# Side-chain replacements in a minibinder against Campylobacter Cpp29

The binder covers a mostly helical surface of the Campylobacter protein Cpp29, completed by a strand and nearby loops. Aromatic and aliphatic side chains lie there alongside polar and charged ones. The binder itself is a helical protein of 91 residues.

Target sequence: MLGTRFELDEEKILRENEYDLEDIYAKIEELATKRAGLTKVSKNHYEFRGEKNAQAHLGILVFNCLKHCDWFAKNVKTWEWLGDSNDENYVGDLIALFKKDKENVIWQ

Starting binder sequence: SEEEIEKEIKKLFREITKIVEDAGLKGDAAEKAEHALGMVQFNFYMRMPNFKESTEEHIDDVEKEIEKSKEDKEALRRARRLLERIVKLLE

Folding the sequences together gives this model.
Amino acid sequence: MLGTRFELDEEKILRENEYDLEDIYAKIEELATKRAGLTKVSKNHYEFRGEKNAQAHLGILVFNCLKHCDWFAKNVKTWEWLGDSNDENYVGDLIALFKKDKENVIWQ
Amino acid sequence: SEEEIEKEIKKLFREITKIVEDAGLKGDAAEKAEHALGMVQFNFYMRMPNFKESTEEHIDDVEKEIEKSKEDKEALRRARRLLERIVKLLE
Repeated sequence: MLGTRFELDEEKILRENEYDLEDIYAKIEELATKRAGLTKVSKNHYEFRGEKNAQAHLGILVFNCLKHCDWFAKNVKTWEWLGDSNDENYVGDLIALFKKDKENVIWQ
Repeated sequence: SEEEIEKEIKKLFREITKIVEDAGLKGDAAEKAEHALGMVQFNFYMRMPNFKESTEEHIDDVEKEIEKSKEDKEALRRARRLLERIVKLLE
């Protein structure tokens, strides 16, 4: 199943105290499950997977939502898209992908 | 050129997002438009080779829901036309 996972810099978030850590996680889960239609699948990392229409659901979470969120971009340490085991898989670094787009100032 | 096409597609993504958000749309048509936008963006950034047929099905679903809607049909139709333009630019 196609998916995404990320790791937040929790020490930075708590030290800077600009955002409440639990609010950030709650917002991400709301975006991933309620708005995007993905399923949370990991209790030790924030990982979300889609089944039917996973490409569209990942597009909503990743490209419509989180790509544009300053609070996510400045606090994420790792962010990957995950491929399906049944086909040629896409495993890639989403942070690197967005940094290549010079017009995307949030990720510079 | 390819760079100009990609810049135009990214501009269209922003326009469609704003149309949907500004209209404050609710219900099945807005969900289908957001779903189609997500699919087209995924296919664009991931360079998917067979995206056109799948994306066209999502756009057709949006049109069917627009015909049922009483409100903001023109905004949704404009968003749909912009989605179709993006798909053509990826051909």

At the start, the binder's second helix makes most of the contacts, with target residues that include R35, Q55, A56, F63, N64 and W81, while its first helix reaches target D101. All structures and effects on binding described here are a prediction model's estimates, presumably reasonable but not measured. Each design is made from, and compared with, the best one so far, called the working design.

## 1. M46A

M46A, in the binder's second helix, is predicted to bind better than the starting sequence. Methionine lies against target F63 and W81, whereas alanine touches only W81, and the backbone of binder E34 gains a hydrogen bond to target N64. The smaller side chain may let the helix settle more favorably. This becomes the working design.

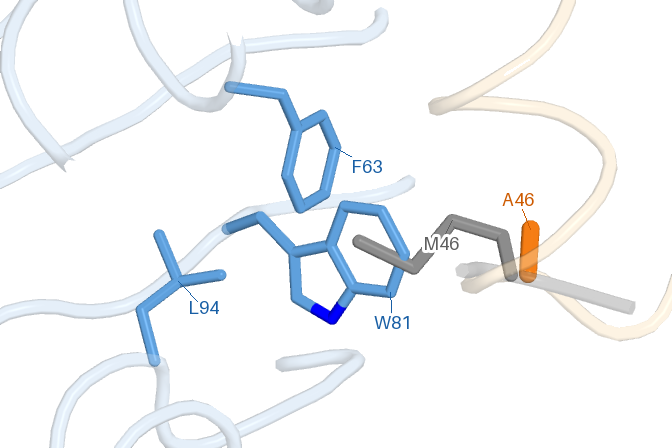
M46A, with the old side chain in gray, the new one in orange, and target F63, W81 and L94 in blue. Each close-up shows one of several predicted models, with close polar atoms joined by dashes; the text follows the consensus of the predictions, so the two can differ.

## 2. T55V

The replacement T55V is predicted to stabilize the complex and is kept. Neither residue at this third-helix position makes a lasting contact with the target, so the interface does not explain the gain. Exchanging a hydroxyl for a methyl group may suit the binder's own fold.

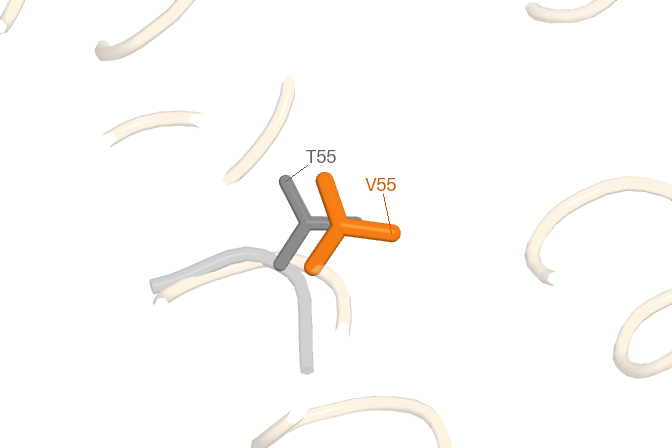
T55V, with no target residue near enough to be drawn.

## 3. A79M

With A79M, in the fourth helix, the design is predicted to bind better, and the replacement is carried forward. Neither alanine nor methionine steadily engages the target. The longer side chain could improve packing within the binder, although this is conjecture.

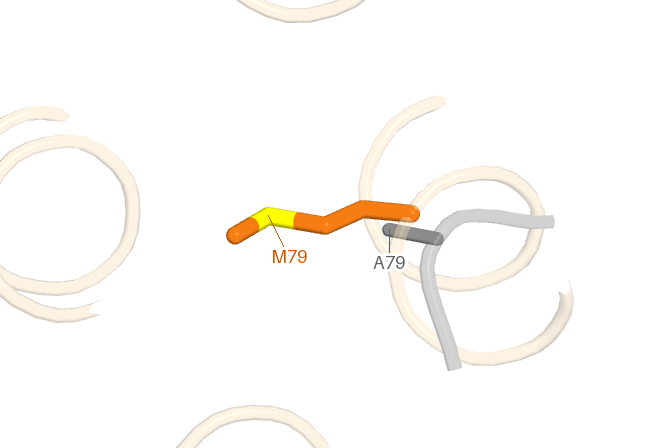
A79M, with no target residue within drawing range.

## 4. K10Y/A46I

K10Y/A46I is predicted to bind far worse and is set aside. In the first helix, tyrosine rests against target D101, which lysine only grazes, while isoleucine at binder position 46 loses alanine's contact with target W81.

Other contacts shift too. Binder F42 leaves target L2 and L58 for F63, binder E34 no longer nestles against target R35, and binder Q41 and Y45 newly reach target K67 and F98, respectively. A branched residue at position 46 may displace the helix, but the effects of the two replacements cannot be separated.

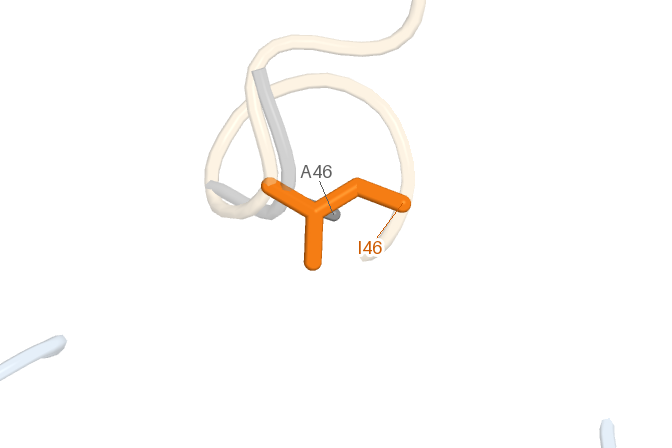
A46I, with the old binder superposed on the new pose and no target residue close enough to draw.

## 5. Y45Q

Y45Q is predicted to destabilize the complex greatly, so tyrosine stays. From the second helix, its ring meets a hydrophobic patch formed by target F63, W81 and L97. With glutamine, the binder cannot be placed reliably on the target. A flexible polar amide is probably a poor substitute for a broad aromatic face.

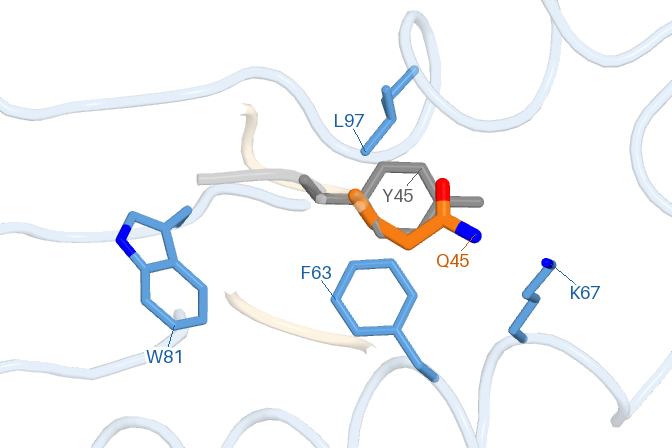
Y45Q beside target F63, K67, W81 and L97.

## 6. A46M/H58V

The design carrying A46M/H58V is predicted to bind worse and is not kept. The restored methionine again touches target F63 as well as W81, but binder T17, F42 and Y45 lose their respective contacts with target H68, L2 and W81. Binder position 58, in the third helix, has no persistent target contact with either side chain. The result agrees with the preference for alanine in design 1, though H58V may contribute.

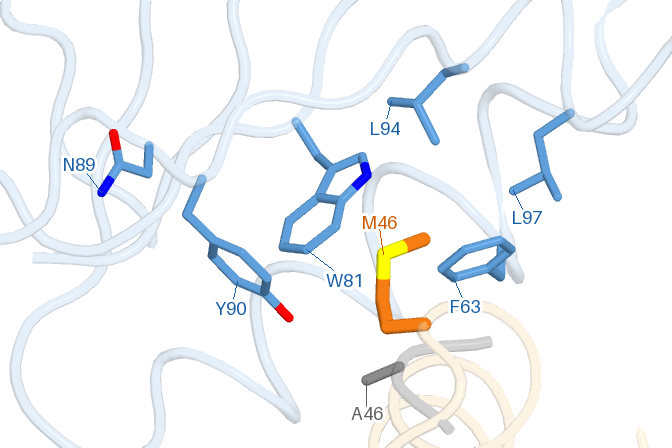
A46M among target F63, W81, N89, Y90, L94 and L97.

## 7. H35E

H35E leaves predicted binding about the same, and the working design is unchanged. Histidine, in the second helix, sits against target A56, while glutamate only brushes target N53, A56, H57 and I60. The histidine contact therefore seems to contribute little.

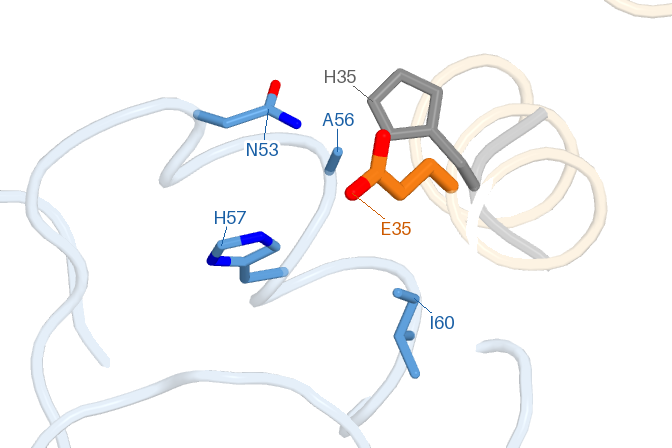
H35E near target N53, A56, H57 and I60.

## 8. E34L

E34L is predicted to bind much worse and is discarded. Glutamate at this second-helix position lies along target R35 and I60, forms a salt bridge with R35, and hydrogen-bonds through its backbone to target N64. Leucine keeps only glancing contact with R35 and I60.

The first helix also suffers: binder R14 loses its salt bridges to target D101 and E103, and binder T17 parts from target H68. Pairing an acid with the target's arginine may help position both helices.

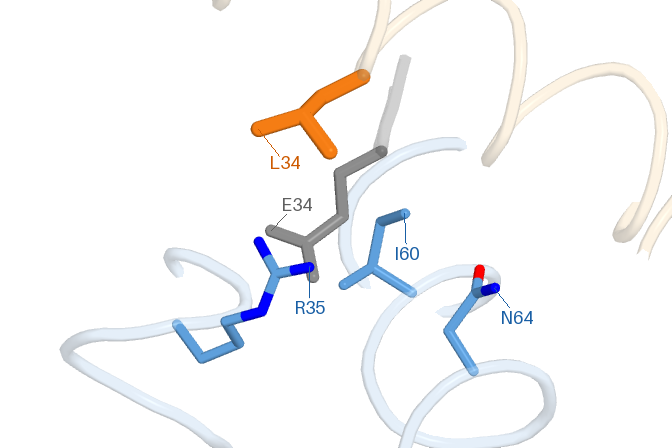
E34L with target R35, I60 and N64.

## 9. M39R

The replacement M39R is predicted to destabilize the complex, so methionine is retained. From the second helix it covers target Q55 and A56, whereas arginine touches only A56. A charged end group, which is costly to remove from water, may fit here less well than a nonpolar one.

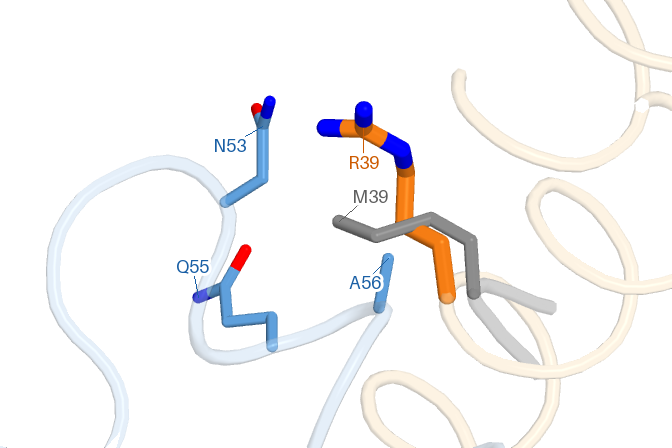
M39R next to target N53, Q55 and A56.

## 10. F42L

With F42L, the design is predicted to bind far worse and is dropped. Phenylalanine projects from the second helix toward target L2, Q55, L58 and W81. Leucine keeps Q55 and W81 but exchanges L2 and L58 for target F63 and N89. Packing is also lost between binder E34 and target R35, and between binder Y45 and target W81. Hydrophobic character alone appears insufficient, and the reach and flat shape of a ring probably matter.

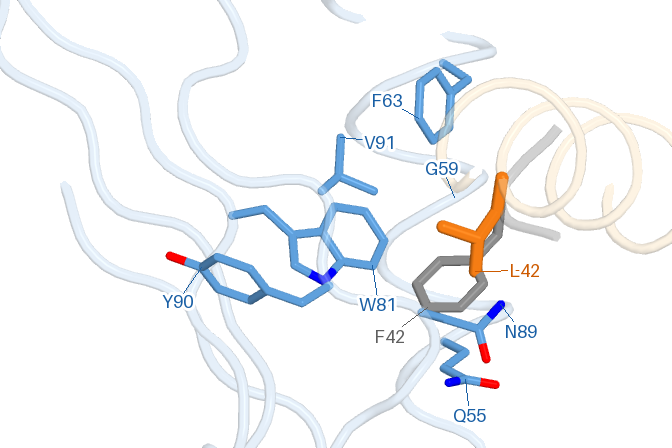
F42L among target Q55, G59, F63, W81, N89, Y90 and V91.

## 11. E34D/F42Y

E34D/F42Y is predicted to stabilize the complex and becomes the working design. Aspartate preserves the salt bridge to target R35, the contact with target I60 and the backbone hydrogen bond to target N64, and it adds a further hydrogen bond to N64. Tyrosine meets the same target residues as phenylalanine: L2, Q55, L58 and W81.

Both replacements conserve the existing chemistry, an acid and an aromatic ring. The added hydrogen bond is a plausible source of the gain, but neither replacement is tested alone.

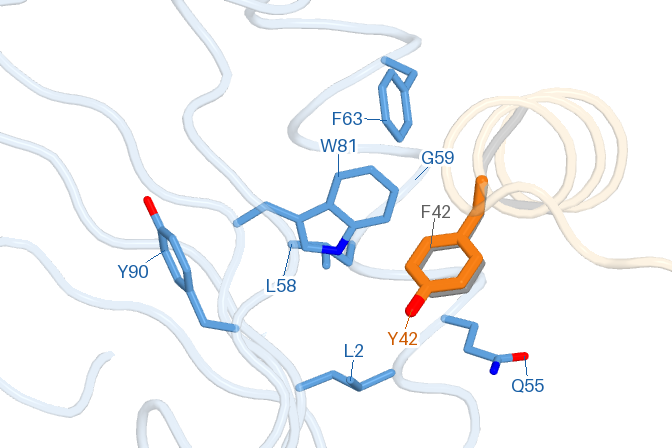
F42Y among target L2, Q55, L58, G59, F63, W81 and Y90.

## 12. H35F

H35F is predicted to bind about as well as the working design and is not adopted. Phenylalanine keeps histidine's contact with target A56 and also reaches target N53, without evident benefit. Together with H35E, this suggests a position tolerant of quite different side chains.

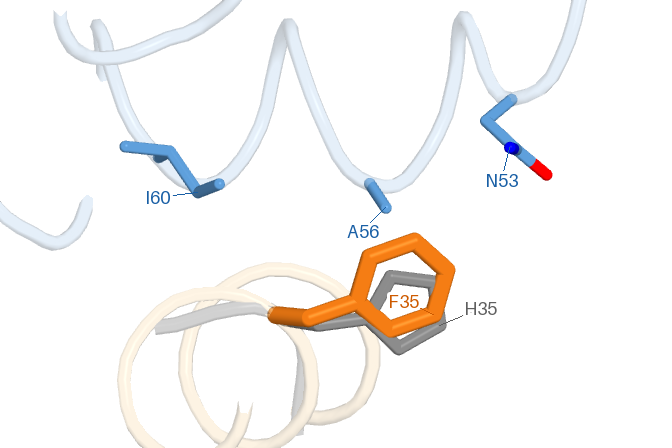
H35F beside target N53, A56 and I60.

## 13. D34L/Q41Y

D34L/Q41Y is predicted to destabilize the complex severely, and neither replacement is kept. In the working design, binder D34 bonds to target R35 and N64, while binder Q41, further along the same helix, leans on target F63 and hydrogen-bonds to N64. The variant has no dependable modelled placement, so its contacts cannot be read. Design 8 suggests that leucine at position 34 could account for the loss, leaving the effect of Q41Y unknown.

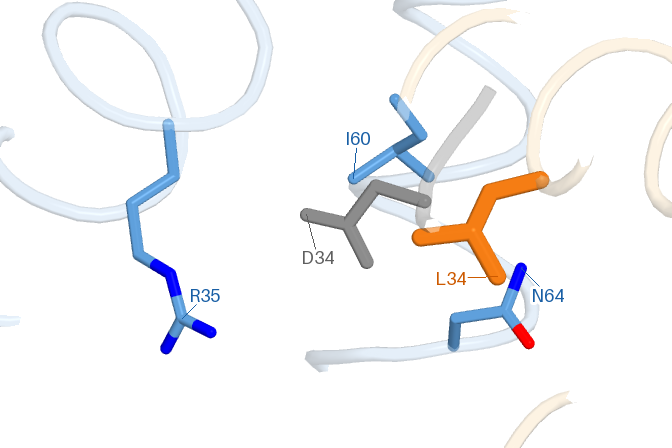
D34L with target R35, I60 and N64.

## 14. L37H/Q41W

The second-helix pair L37H/Q41W is predicted to bind far worse and is set aside. Histidine keeps leucine's contact with target N64 and adds a hydrogen bond to it. Tryptophan stays against target F63 but lacks glutamine's hydrogen bond to N64.

The backbone of binder G38 also loses its bond to target N64, and binder K7 and K10 no longer rest against target E103 and D101, respectively. The rings may disturb the polar network around N64, although neither can be singled out.

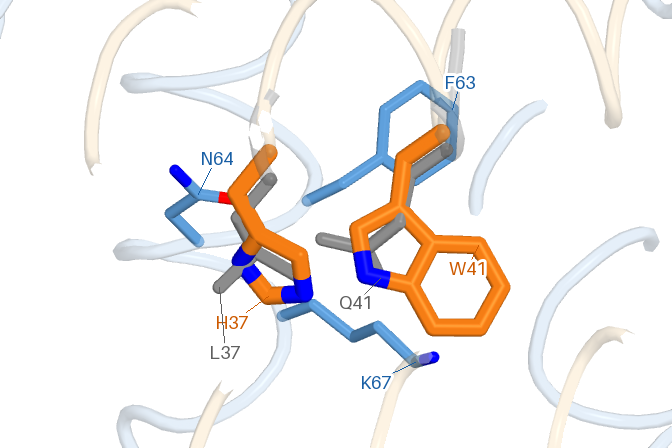
L37H and Q41W near target F63, N64 and K67.

## 15. Y45F

Y45F has essentially no effect on predicted binding, and tyrosine remains in the working design. Phenylalanine keeps the contacts with target F63, W81 and L97 but cannot make the hydrogen bond that tyrosine now forms with target K67. The ring thus appears to matter much more than its hydroxyl.

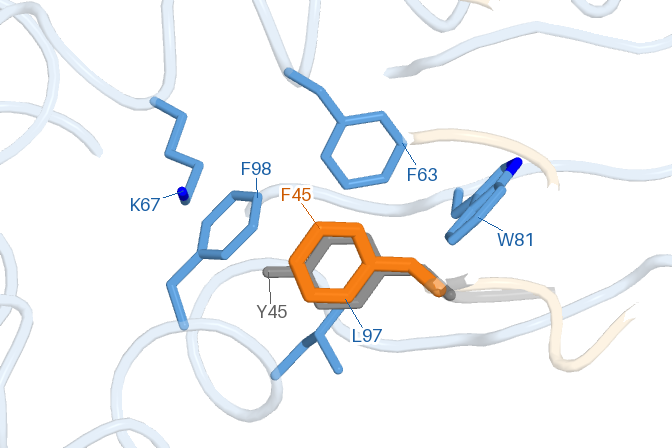
Y45F with target F63, K67, W81, L97 and F98.

## 16. Y45P

With Y45P, the design is predicted to bind much worse and is discarded. No trustworthy arrangement of the complex emerges. Proline removes the ring that covers target F63, W81 and L97, and, having no backbone amide hydrogen, it may also distort the helix.

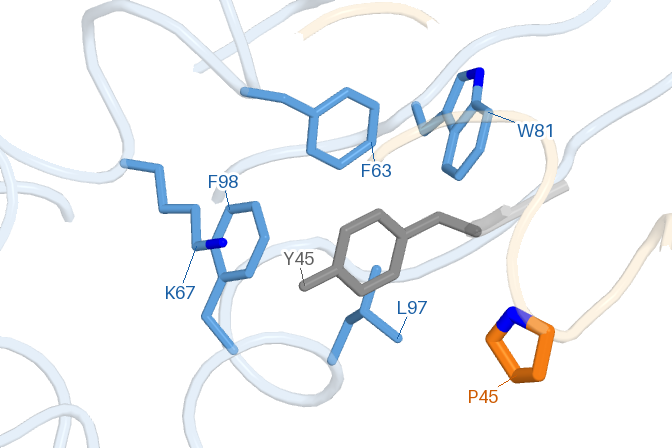
Y45P, superposed on the earlier design's pose, with target F63, K67, W81, L97 and F98.

## 17. H35P/Y42T

H35P/Y42T is predicted to destabilize the complex and is not carried forward. Proline touches target I60 instead of A56. Threonine stays against target Q55 and W81 and hydrogen-bonds to the Q55 backbone, but it falls short of target L2 and L58.

Binder A46 gains a contact with target N89. However, binder K7 and Y45 lose their respective packing against target E103 and W81, and binder G38 loses its backbone bond to target N64. The missing ring, a proline within the helix, or both could be responsible.

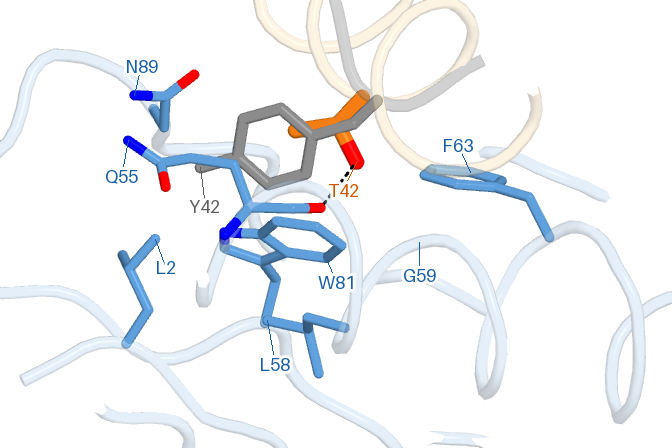
Y42T among target L2, Q55, L58, G59, F63, W81 and N89.

## The final design and what the target favors

The best design overall is design 11, which carries E34D/F42Y/M46A/T55V/A79M. It is predicted to bind far better than the starting sequence, and its interface is modelled with confidence.

Final binder sequence: SEEEIEKEIKKLFREITKIVEDAGLKGDAAEKADHALGMVQYNFYARMPNFKESVEEHIDDVEKEIEKSKEDKEALRRMRRLLERIVKLLE

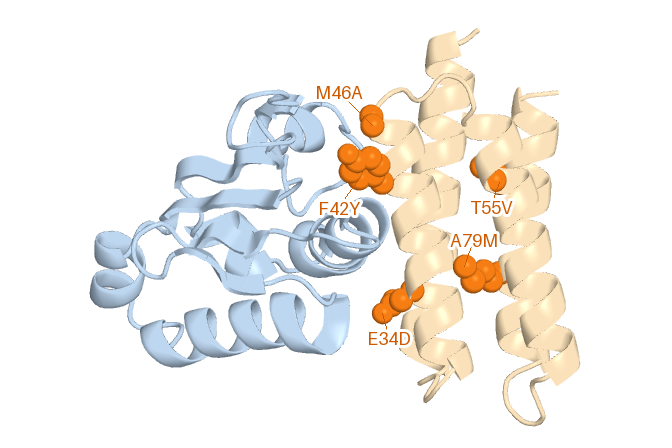
The final complex, with the target in pale blue, the binder in pale orange, and side chains that differ from the start as orange spheres.

The predictions favor an interface carried by the binder's second helix, with aromatic rings at positions 42 and 45. The first reaches target L2, Q55, L58 and W81, and the second covers target F63, W81 and L97. Either phenylalanine or tyrosine appears suitable at each. Nearby, alanine is preferred to methionine at binder position 46, and methionine to arginine at 39.

Among polar contacts, the predictions favor an acid at binder position 34, facing target R35, and hydrogen bonds to target N64 from binder D34, Q41 and the G38 backbone. The first helix supplies complementary charges, although these are not tested individually: binder K7 pairs with target E103, binder R14 with target D101 and E103, and binder E21 with target R35. Binder position 35 tolerates histidine, glutamate or phenylalanine, and binder V55 and M79 are favored without steady target contact.

The replacements to avoid, on these predictions, are those that remove the acid at binder position 34, take the ring from 42 or 45, or put arginine at 39. Rings at 37 and 41, isoleucine at 46 and proline at 35 also call for caution, though each is seen only alongside another replacement.